Engineer: How does a nanobody grip a site where greasy and aromatic side chains lie among charged ones? The target is an HD domain-containing protein from Eubacteriales.

Target sequence: MYILEELKNDIKRRCESPNNLFGMGIYDHIKIVARYTIELAQLYGADVEVCEIAAWLHDIASITDYKLYENHHIHGADMAEKILNEYNYPPDKIHLVKLCILNHRGSVIKEKNSKEEICVADAISHYDTLPSLFHLAFVQRQLSIEEGTEFVKNKLERSYNKMSEESKEHYKQKKEMIKTIFKQGGHRGI

Starting nanobody: EVQLVESGGGLVQPGGSLTLSCAASGFAFSSYMMAWYRQAPGKKRELVAGVGNDGNTDYMDSVKGRFTISRDNAKNSVYLQMNSLRAEDTAVYYCAAPWAPWVDLDYWGQGTLVTVSS

Co-folded model of the target and the binder:
Amino acid sequence: MYILEELKNDIKRRCESPNNLFGMGIYDHIKIVARYTIELAQLYGADVEVCEIAAWLHDIASITDYKLYENHHIHGADMAEKILNEYNYPPDKIHLVKLCILNHRGSVIKEKNSKEEICVADAISHYDTLPSLFHLAFVQRQLSIEEGTEFVKNKLERSYNKMSEESKEHYKQKKEMIKTIFKQGGHRGI
Amino acid sequence: EVQLVESGGGLVQPGGSLTLSCAASGFAFSSYMMAWYRQAPGKKRELVAGVGNDGNTDYMDSVKGRFTISRDNAKNSVYLQMNSLRAEDTAVYYCAAPWAPWVDLDYWGQGTLVTVSS
Repeated sequence: MYILEELKNDIKRRCESPNNLFGMGIYDHIKIVARYTIELAQLYGADVEVCEIAAWLHDIASITDYKLYENHHIHGADMAEKILNEYNYPPDKIHLVKLCILNHRGSVIKEKNSKEEICVADAISHYDTLPSLFHLAFVQRQLSIEEGTEFVKNKLERSYNKMSEESKEHYKQKKEMIKTIFKQGGHRGI
Repeated sequence: EVQLVESGGGLVQPGGSLTLSCAASGFAFSSYMMAWYRQAPGKKRELVAGVGNDGNTDYMDSVKGRFTISRDNAKNSVYLQMNSLRAEDTAVYYCAAPWAPWVDLDYWGQGTLVTVSS
């Protein structure tokens, strides 16, 4: 899709800009969110293109101007509308992208949320990003083994609890497998 | 065991100056942007200034030209030089390593009080 490749390039340029005070870590975050968003959108039968566009644009305000960070969901939705109008993207799909960005903070899940909004919000939880959490704990936070393990366990629990009930059910077996890995005391047989 | 410890707050007359300091420990400080926030009584906490890990800065409009944020990665410290202080700058000032989307946790200090008394 031509619009999606242009949006990805625009986001990369904004992440590389001196205006992005978060550094390139936010670009890696956006890529990961987009990957999980596509997976969930396919699983739930949501509009994959809308979801992927929303995922790539969801932090656009924050990477463009840190003064917009406090209300980045509002500013990001407005910026997304402006950009998508320049590409003549369909107005009803633009509205859906805006809702995905407005509601991407996990505690805003409501009964009337679209599949697209749920996909984006759940993907941001990153429940299935164990390697990234270990990097955060041991490289960036420089925690001891014990402290880092506890940090990762707590982060996974919080991320799981933010998800929709559909996504909780989808990841339930993975959650239990991960819990077993962290327990230390379970006998598994040989 | 992330710690952000602010200092340098106090009582100052309008037009005066203060320097706030924040000592950081327990994380890879040089990899994080740092920010100063403030909260006046009865108001929402608001951004004052931010500094990226590469030294780039941003300021709220009402403090631009009066306040300067800086960082010293060798000392794991961030500073806020506040000049030409006004009564409306009275607030508790917080040092922060603000939430990054891939982290889910903010690191916040306990705050230091700045009072600008006319």

Analyst: It has to cover the nonpolar surface while finding partners for any polar groups it buries. All structures and outcomes here are computational predictions, assessed at the interface rather than measured. Numbering is sequential along each chain, and the parent means the best design so far.

Engineer: What does G50M/W99H do, in CDR2 and CDR3?

Analyst: It scores below the start. Gly50 grazes target Leu21, and Trp99 makes a backbone hydrogen bond to target Tyr69. The variant cannot be placed reliably, so the cause is unclear.

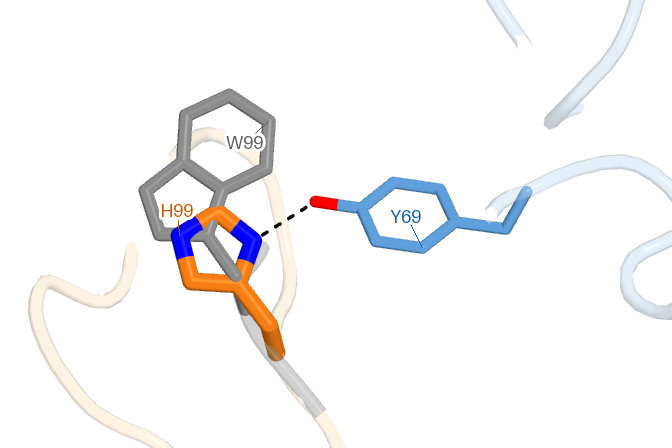
W99H beside target Tyr69, with the old side chain gray, the new one orange and target residues blue. Only one of the repeated predictions is pictured each time, with dashes for its possible hydrogen bonds; the text goes by what most predictions agree on, which may be fewer bonds.

Engineer: And A35I/Y107D, in CDR1 and CDR3?

Analyst: Predicted binding is weaker. Ala35 lightly touches target Tyr66, while Tyr107 packs against and hydrogen-bonds to target Arg141. No dependable pose emerges, but aspartate's complementary charge may be a poor substitute for the ring.

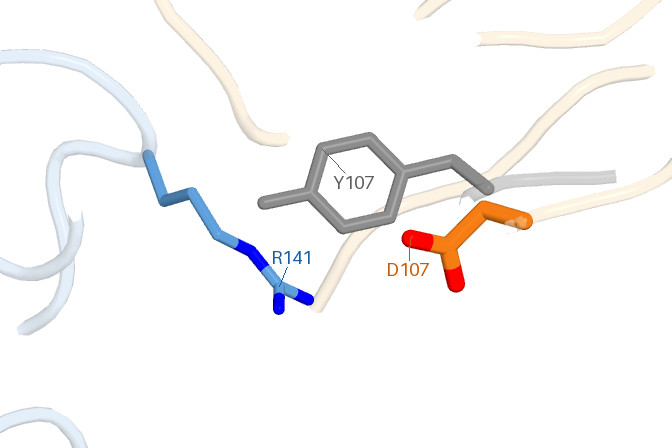
Y107D beside target Arg141.

Engineer: What about M33W/D58E, in CDR1 and CDR2?

Analyst: It scores far below the start. Met33 lies against target Leu21, Phe22 and Tyr66, and Asp58 forms a salt bridge with target Lys67. Tryptophan may overcrowd that hydrophobic patch, although the new arrangement is uncertain.

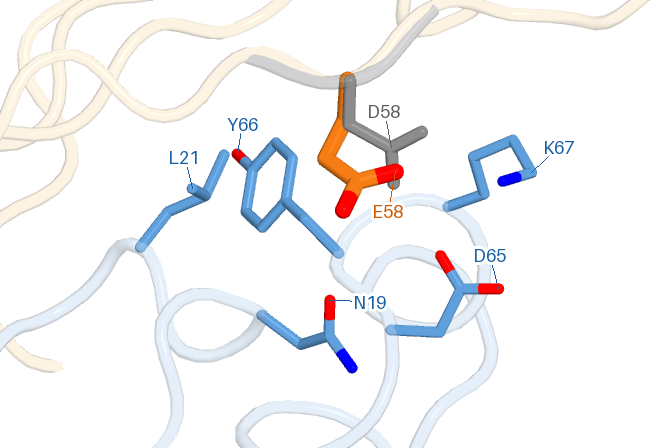
D58E laid onto the parent's pose, near target Asp65, Tyr66 and Lys67.

Engineer: How does G52D/P98L fare, in CDR2 and CDR3?

Analyst: It is predicted to be very damaging. Gly52 brushes target Leu21, and Pro98 rests on target Tyr66. A carboxylate beside leucine could be costly to bury, but there is no trustworthy pose to confirm this.

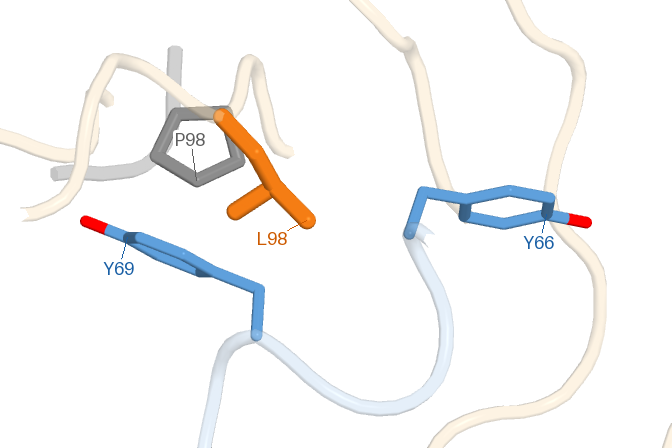
P98L near target Tyr66 and Tyr69.

Engineer: And N56V/P98M, in the same loops?

Analyst: This pair underperforms in silico. Asn56 contacts target Pro18, and Pro98 target Tyr66. Both partners could suit hydrophobic side chains, so with the variant's placement unresolved, the contacts offer no explanation.

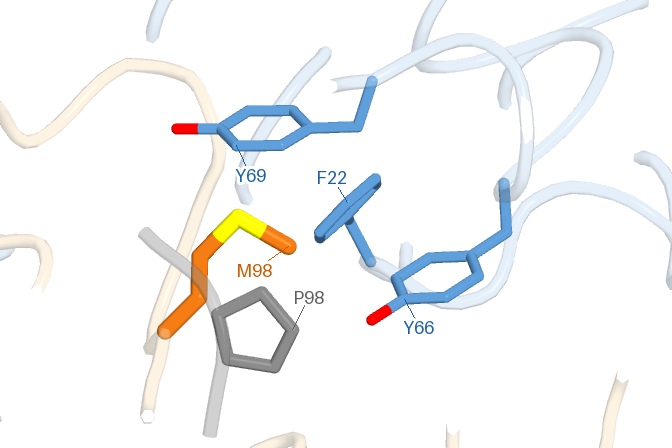
P98M near target Phe22, Tyr66 and Tyr69.

Engineer: What happens with P98Q/W99I, both in CDR3?

Analyst: It scores above the start and becomes the parent. Gln98 keeps the packing against target Tyr66 and adds a hydrogen bond to it. Ile99 loses the backbone bond to target Tyr69 and only skims target Leu136 and Gln140, while binder Leu105 gains contact with that leucine. An amide plausibly suits tyrosine, which offers both a ring and a hydroxyl, but neither replacement is isolated.

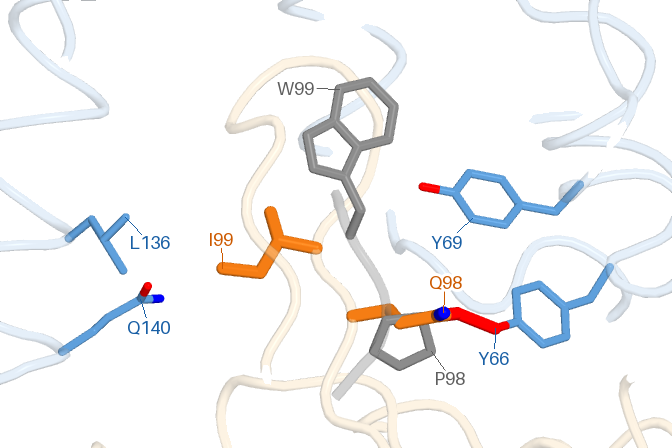
P98Q/W99I, with the old binder laid onto the new pose, near target Tyr66, Tyr69, Leu136 and Gln140.

Engineer: On that parent, what does G52E/Y59W do in CDR2?

Analyst: Predicted binding is much weaker. Gly52 and Tyr59 make only glancing contact with target Leu21 and Lys67, respectively. The variant has no reliable pose, though an acid beside the leucine is again a suspect.

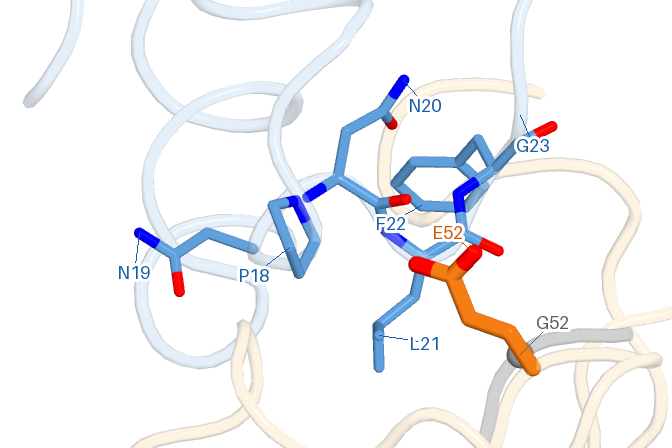
G52E laid onto the parent's pose, near target Pro18, Leu21 and Phe22.

Engineer: And Q98L/D106Q, within CDR3?

Analyst: It scores below the parent. Leu98 still lies against target Tyr66, but its side chain cannot hydrogen-bond. Gln106 loses the faint contact of Asp106 with target Tyr69. The missing hydrogen bond is a likely cost, though either replacement could contribute.

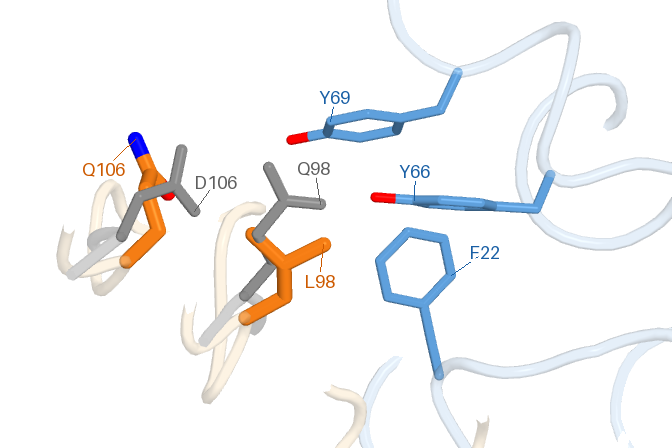
Q98L/D106Q near target Phe22, Tyr66 and Tyr69.

Engineer: What about Q98G/Y107W?

Analyst: It underperforms badly in silico, with no dependable pose. Gln98 and Tyr107 each supply packing and a hydrogen bond, to target Tyr66 and Arg141 respectively. Glycine has no side chain and tryptophan no hydroxyl, so both attachments may suffer.

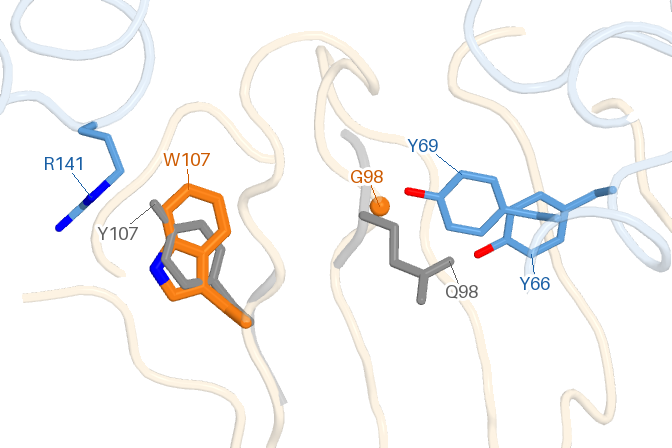
Q98G/Y107W near target Tyr66, Tyr69 and Arg141.

Engineer: How does the round with F27R/D58F go, in CDR1 and CDR2?

Analyst: It is predicted to be damaging. Where Phe27 hardly engages, Arg27 bonds to the backbone of target Gln142 and pairs with target Glu147. Phe58 packs against target Tyr66 and Lys67, giving up a hydrogen bond and a salt bridge. Binder Ala28 also loses its backbone bond to target Gln140, although binder Ser31 gains a bond there. These mixed exchanges reveal no single cause.

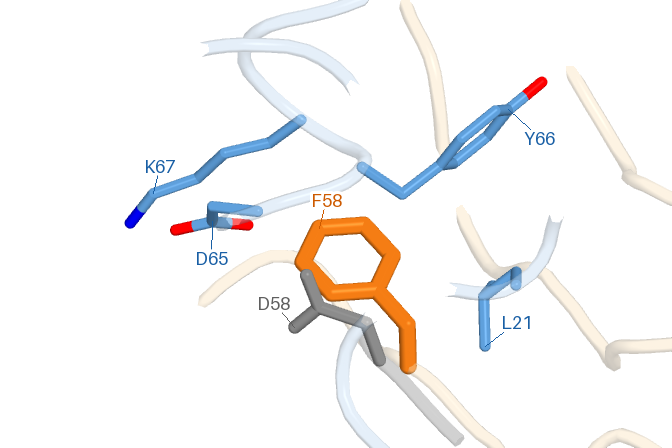
D58F near target Leu21, Asp65, Tyr66 and Lys67.

Engineer: And V51Y/Y59E, in CDR2?

Analyst: Predicted binding is weaker. Before and after, these positions only graze target Leu21 and Lys67, and Glu59 forms no salt bridge. The contacts do not account for the decline.

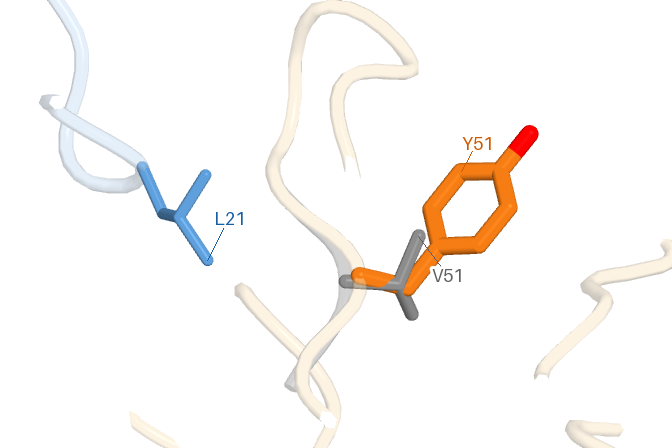
V51Y beside target Leu21.

Engineer: What does M33V/W102R do, in CDR1 and CDR3?

Analyst: It outperforms the parent in silico and is carried forward. Val33 touches target Leu21, Phe22 and Tyr66, whereas the parent's Met33 misses the phenylalanine. Trp102 lies against target Gly25 and His29; Arg102 instead forms a salt bridge with target Asp128, despite the like charge of target Lys155 nearby. Two CDR3 backbone bonds to target Tyr69 appear, while binder Tyr37 loses its bond to target Tyr66. Compact packing and charge pairing may both help.

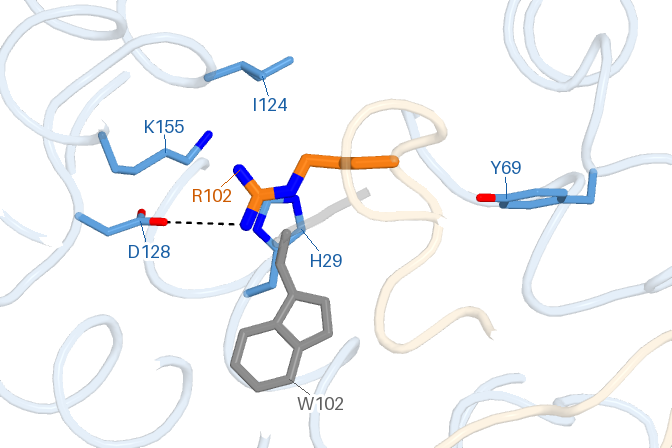
W102R, with the old binder laid onto the new pose, near target His29, Asp128 and Lys155.

Engineer: And D58A/I99A?

Analyst: This is predicted to be advantageous, making it the new parent. Ala58 still contacts target Tyr66 but gives up a hydrogen bond to its backbone and the salt bridge with target Lys67, which binder Met60 now packs against. It also removes a negative charge near target Asp65, which may offset those losses. Ala99 barely reaches target Gln140, where Ile99 packs, and its share in the result is unknown.

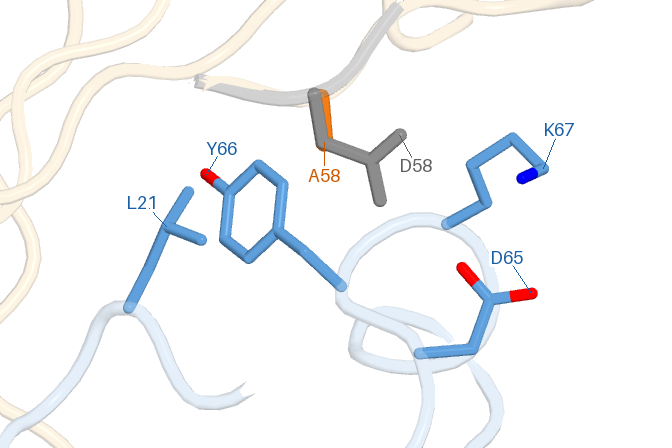
D58A near target Asp65, Tyr66 and Lys67.

Engineer: How does V33F/R102K compare?

Analyst: It scores far below the parent. Phe33 loses target Phe22, and binder Ala35 and Gln98 stop packing against target Tyr66, suggesting that the larger ring disturbs the patch. Lys102 trades target Asp128 and Leu136 for a salt bridge with target Asp59 and a backbone bond to target Tyr69. Keeping a charge need not keep its partner.

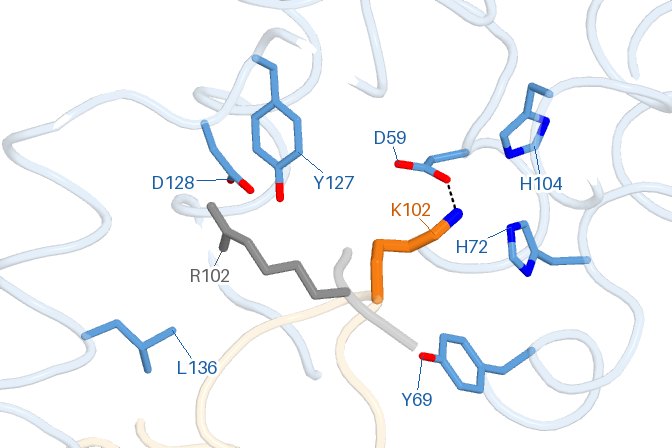
R102K near target Asp59, Tyr69, Asp128 and Leu136.

Engineer: What about Y32L/G52T, in CDR1 and CDR2?

Analyst: Predicted binding is far weaker. Leu32 loses the contact of Tyr32 with target Gln140. Thr52 gains packing against target Leu21, but binder Asn56 and Met60 lose theirs against target Pro18 and Lys67. Losing the ring could matter, as could a CDR2 shift to accommodate threonine.

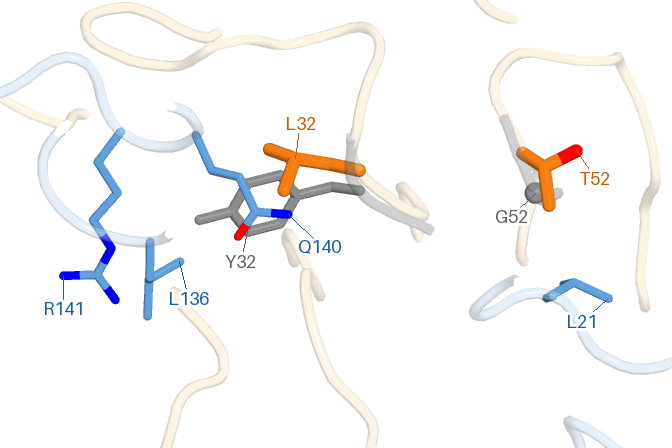
Y32L/G52T near target Leu21, Leu136, Gln140 and Arg141.

Engineer: And A28T/R102W, in CDR1 and CDR3?

Analyst: The pair is predicted to be tolerated, about level with the parent, which stays. Thr28 keeps the backbone bond to target Gln140 and adds hydrogen bonds to target Gln142 and the backbone of target Val139. Trp102 swaps the salt bridge with target Asp128 for a hydrogen bond and lies against target Tyr127, Ser132, Leu133 and Leu136. The added contacts may compensate for the lost charge pair.

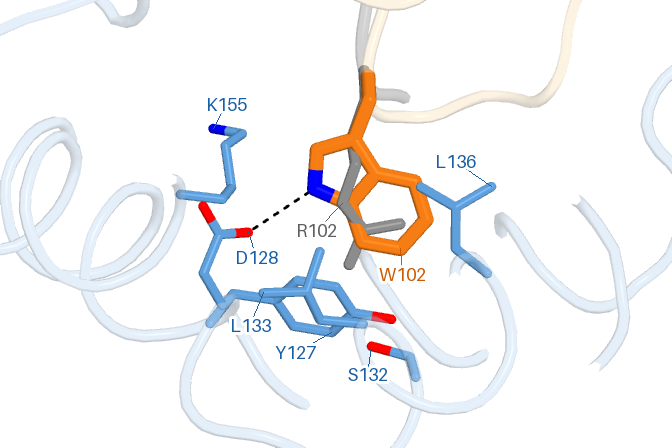
R102W near target Tyr127, Asp128, Ser132, Leu133 and Leu136.

Engineer: What happens with F27D/G50I?

Analyst: It underperforms severely in silico. Phe27 skims target Gln140, Arg141 and Gln142, while Gly50 sits by target Leu21 and Tyr66. Isoleucine may lack room there, but without a reliable pose that remains conjecture.

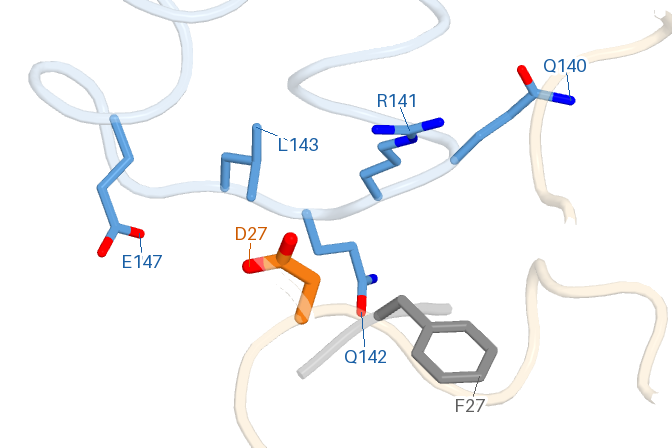
F27D near target Gln140, Arg141, Gln142 and Glu147.

Engineer: And Y32I/R102K?

Analyst: It scores below the parent. Ile32 only brushes target Gln140, where Tyr32 packs. Lys102 keeps the salt bridge with target Asp128 and adds a backbone bond to target Tyr69, but loses target Leu136. Reduced packing at either position could be responsible.

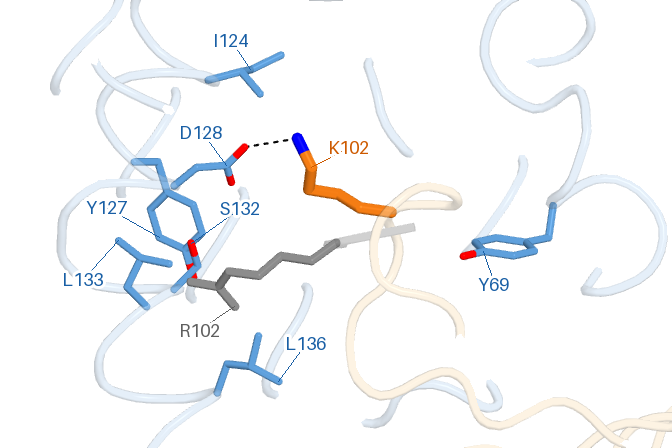
R102K near target Tyr69, Asp128 and Leu136.

Engineer: Which design ranks highest overall?

Analyst: The one carrying M33V/D58A/P98Q/W99A/W102R. It scores far above the start, with moderate confidence in its predicted interface.

Its sequence is: EVQLVESGGGLVQPGGSLTLSCAASGFAFSSYVMAWYRQAPGKKRELVAGVGNDGNTAYMDSVKGRFTISRDNAKNSVYLQMNSLRAEDTAVYYCAAQAAPRVDLDYWGQGTLVTVSS

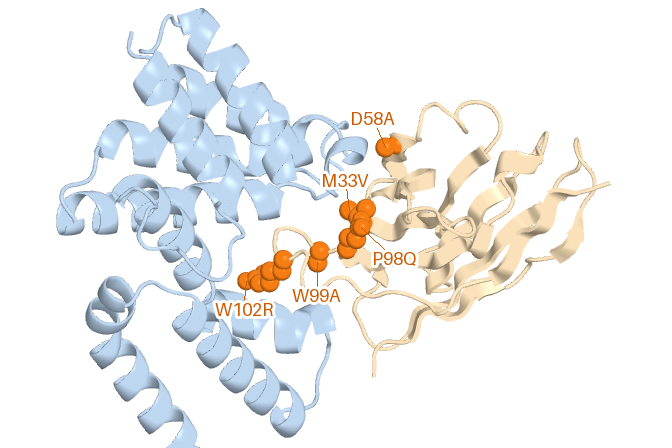
The whole final complex, target pale blue and binder pale orange, with side chains that differ from the start as orange spheres.

Engineer: So what does this target want from a binder?

Analyst: The predictions favor compact side chains around target Leu21, Phe22 and Tyr66: binder Val33, Ala35 and Ala58, supported by framework Leu47. They also favor packing combined with hydrogen bonding, as binder Gln98 provides at target Tyr66, and Tyr107 at target Arg141. Target Gln140 takes a backbone bond from binder Ala28 and packing from Tyr32.

Binder position 102 appears best served by reaching both target Asp128 and Leu136, as arginine does, or tryptophan in the company of Thr28. Binder Asp104 pairs with target Lys155, and position 99 can stay small.

Because the replacements come in pairs, individual blame is tentative. Still, the predictions disfavor large aromatics at binder position 33, replacing Gly50 or Gly52, aliphatic substitutes for Tyr32, and giving up Gln98 or Tyr107.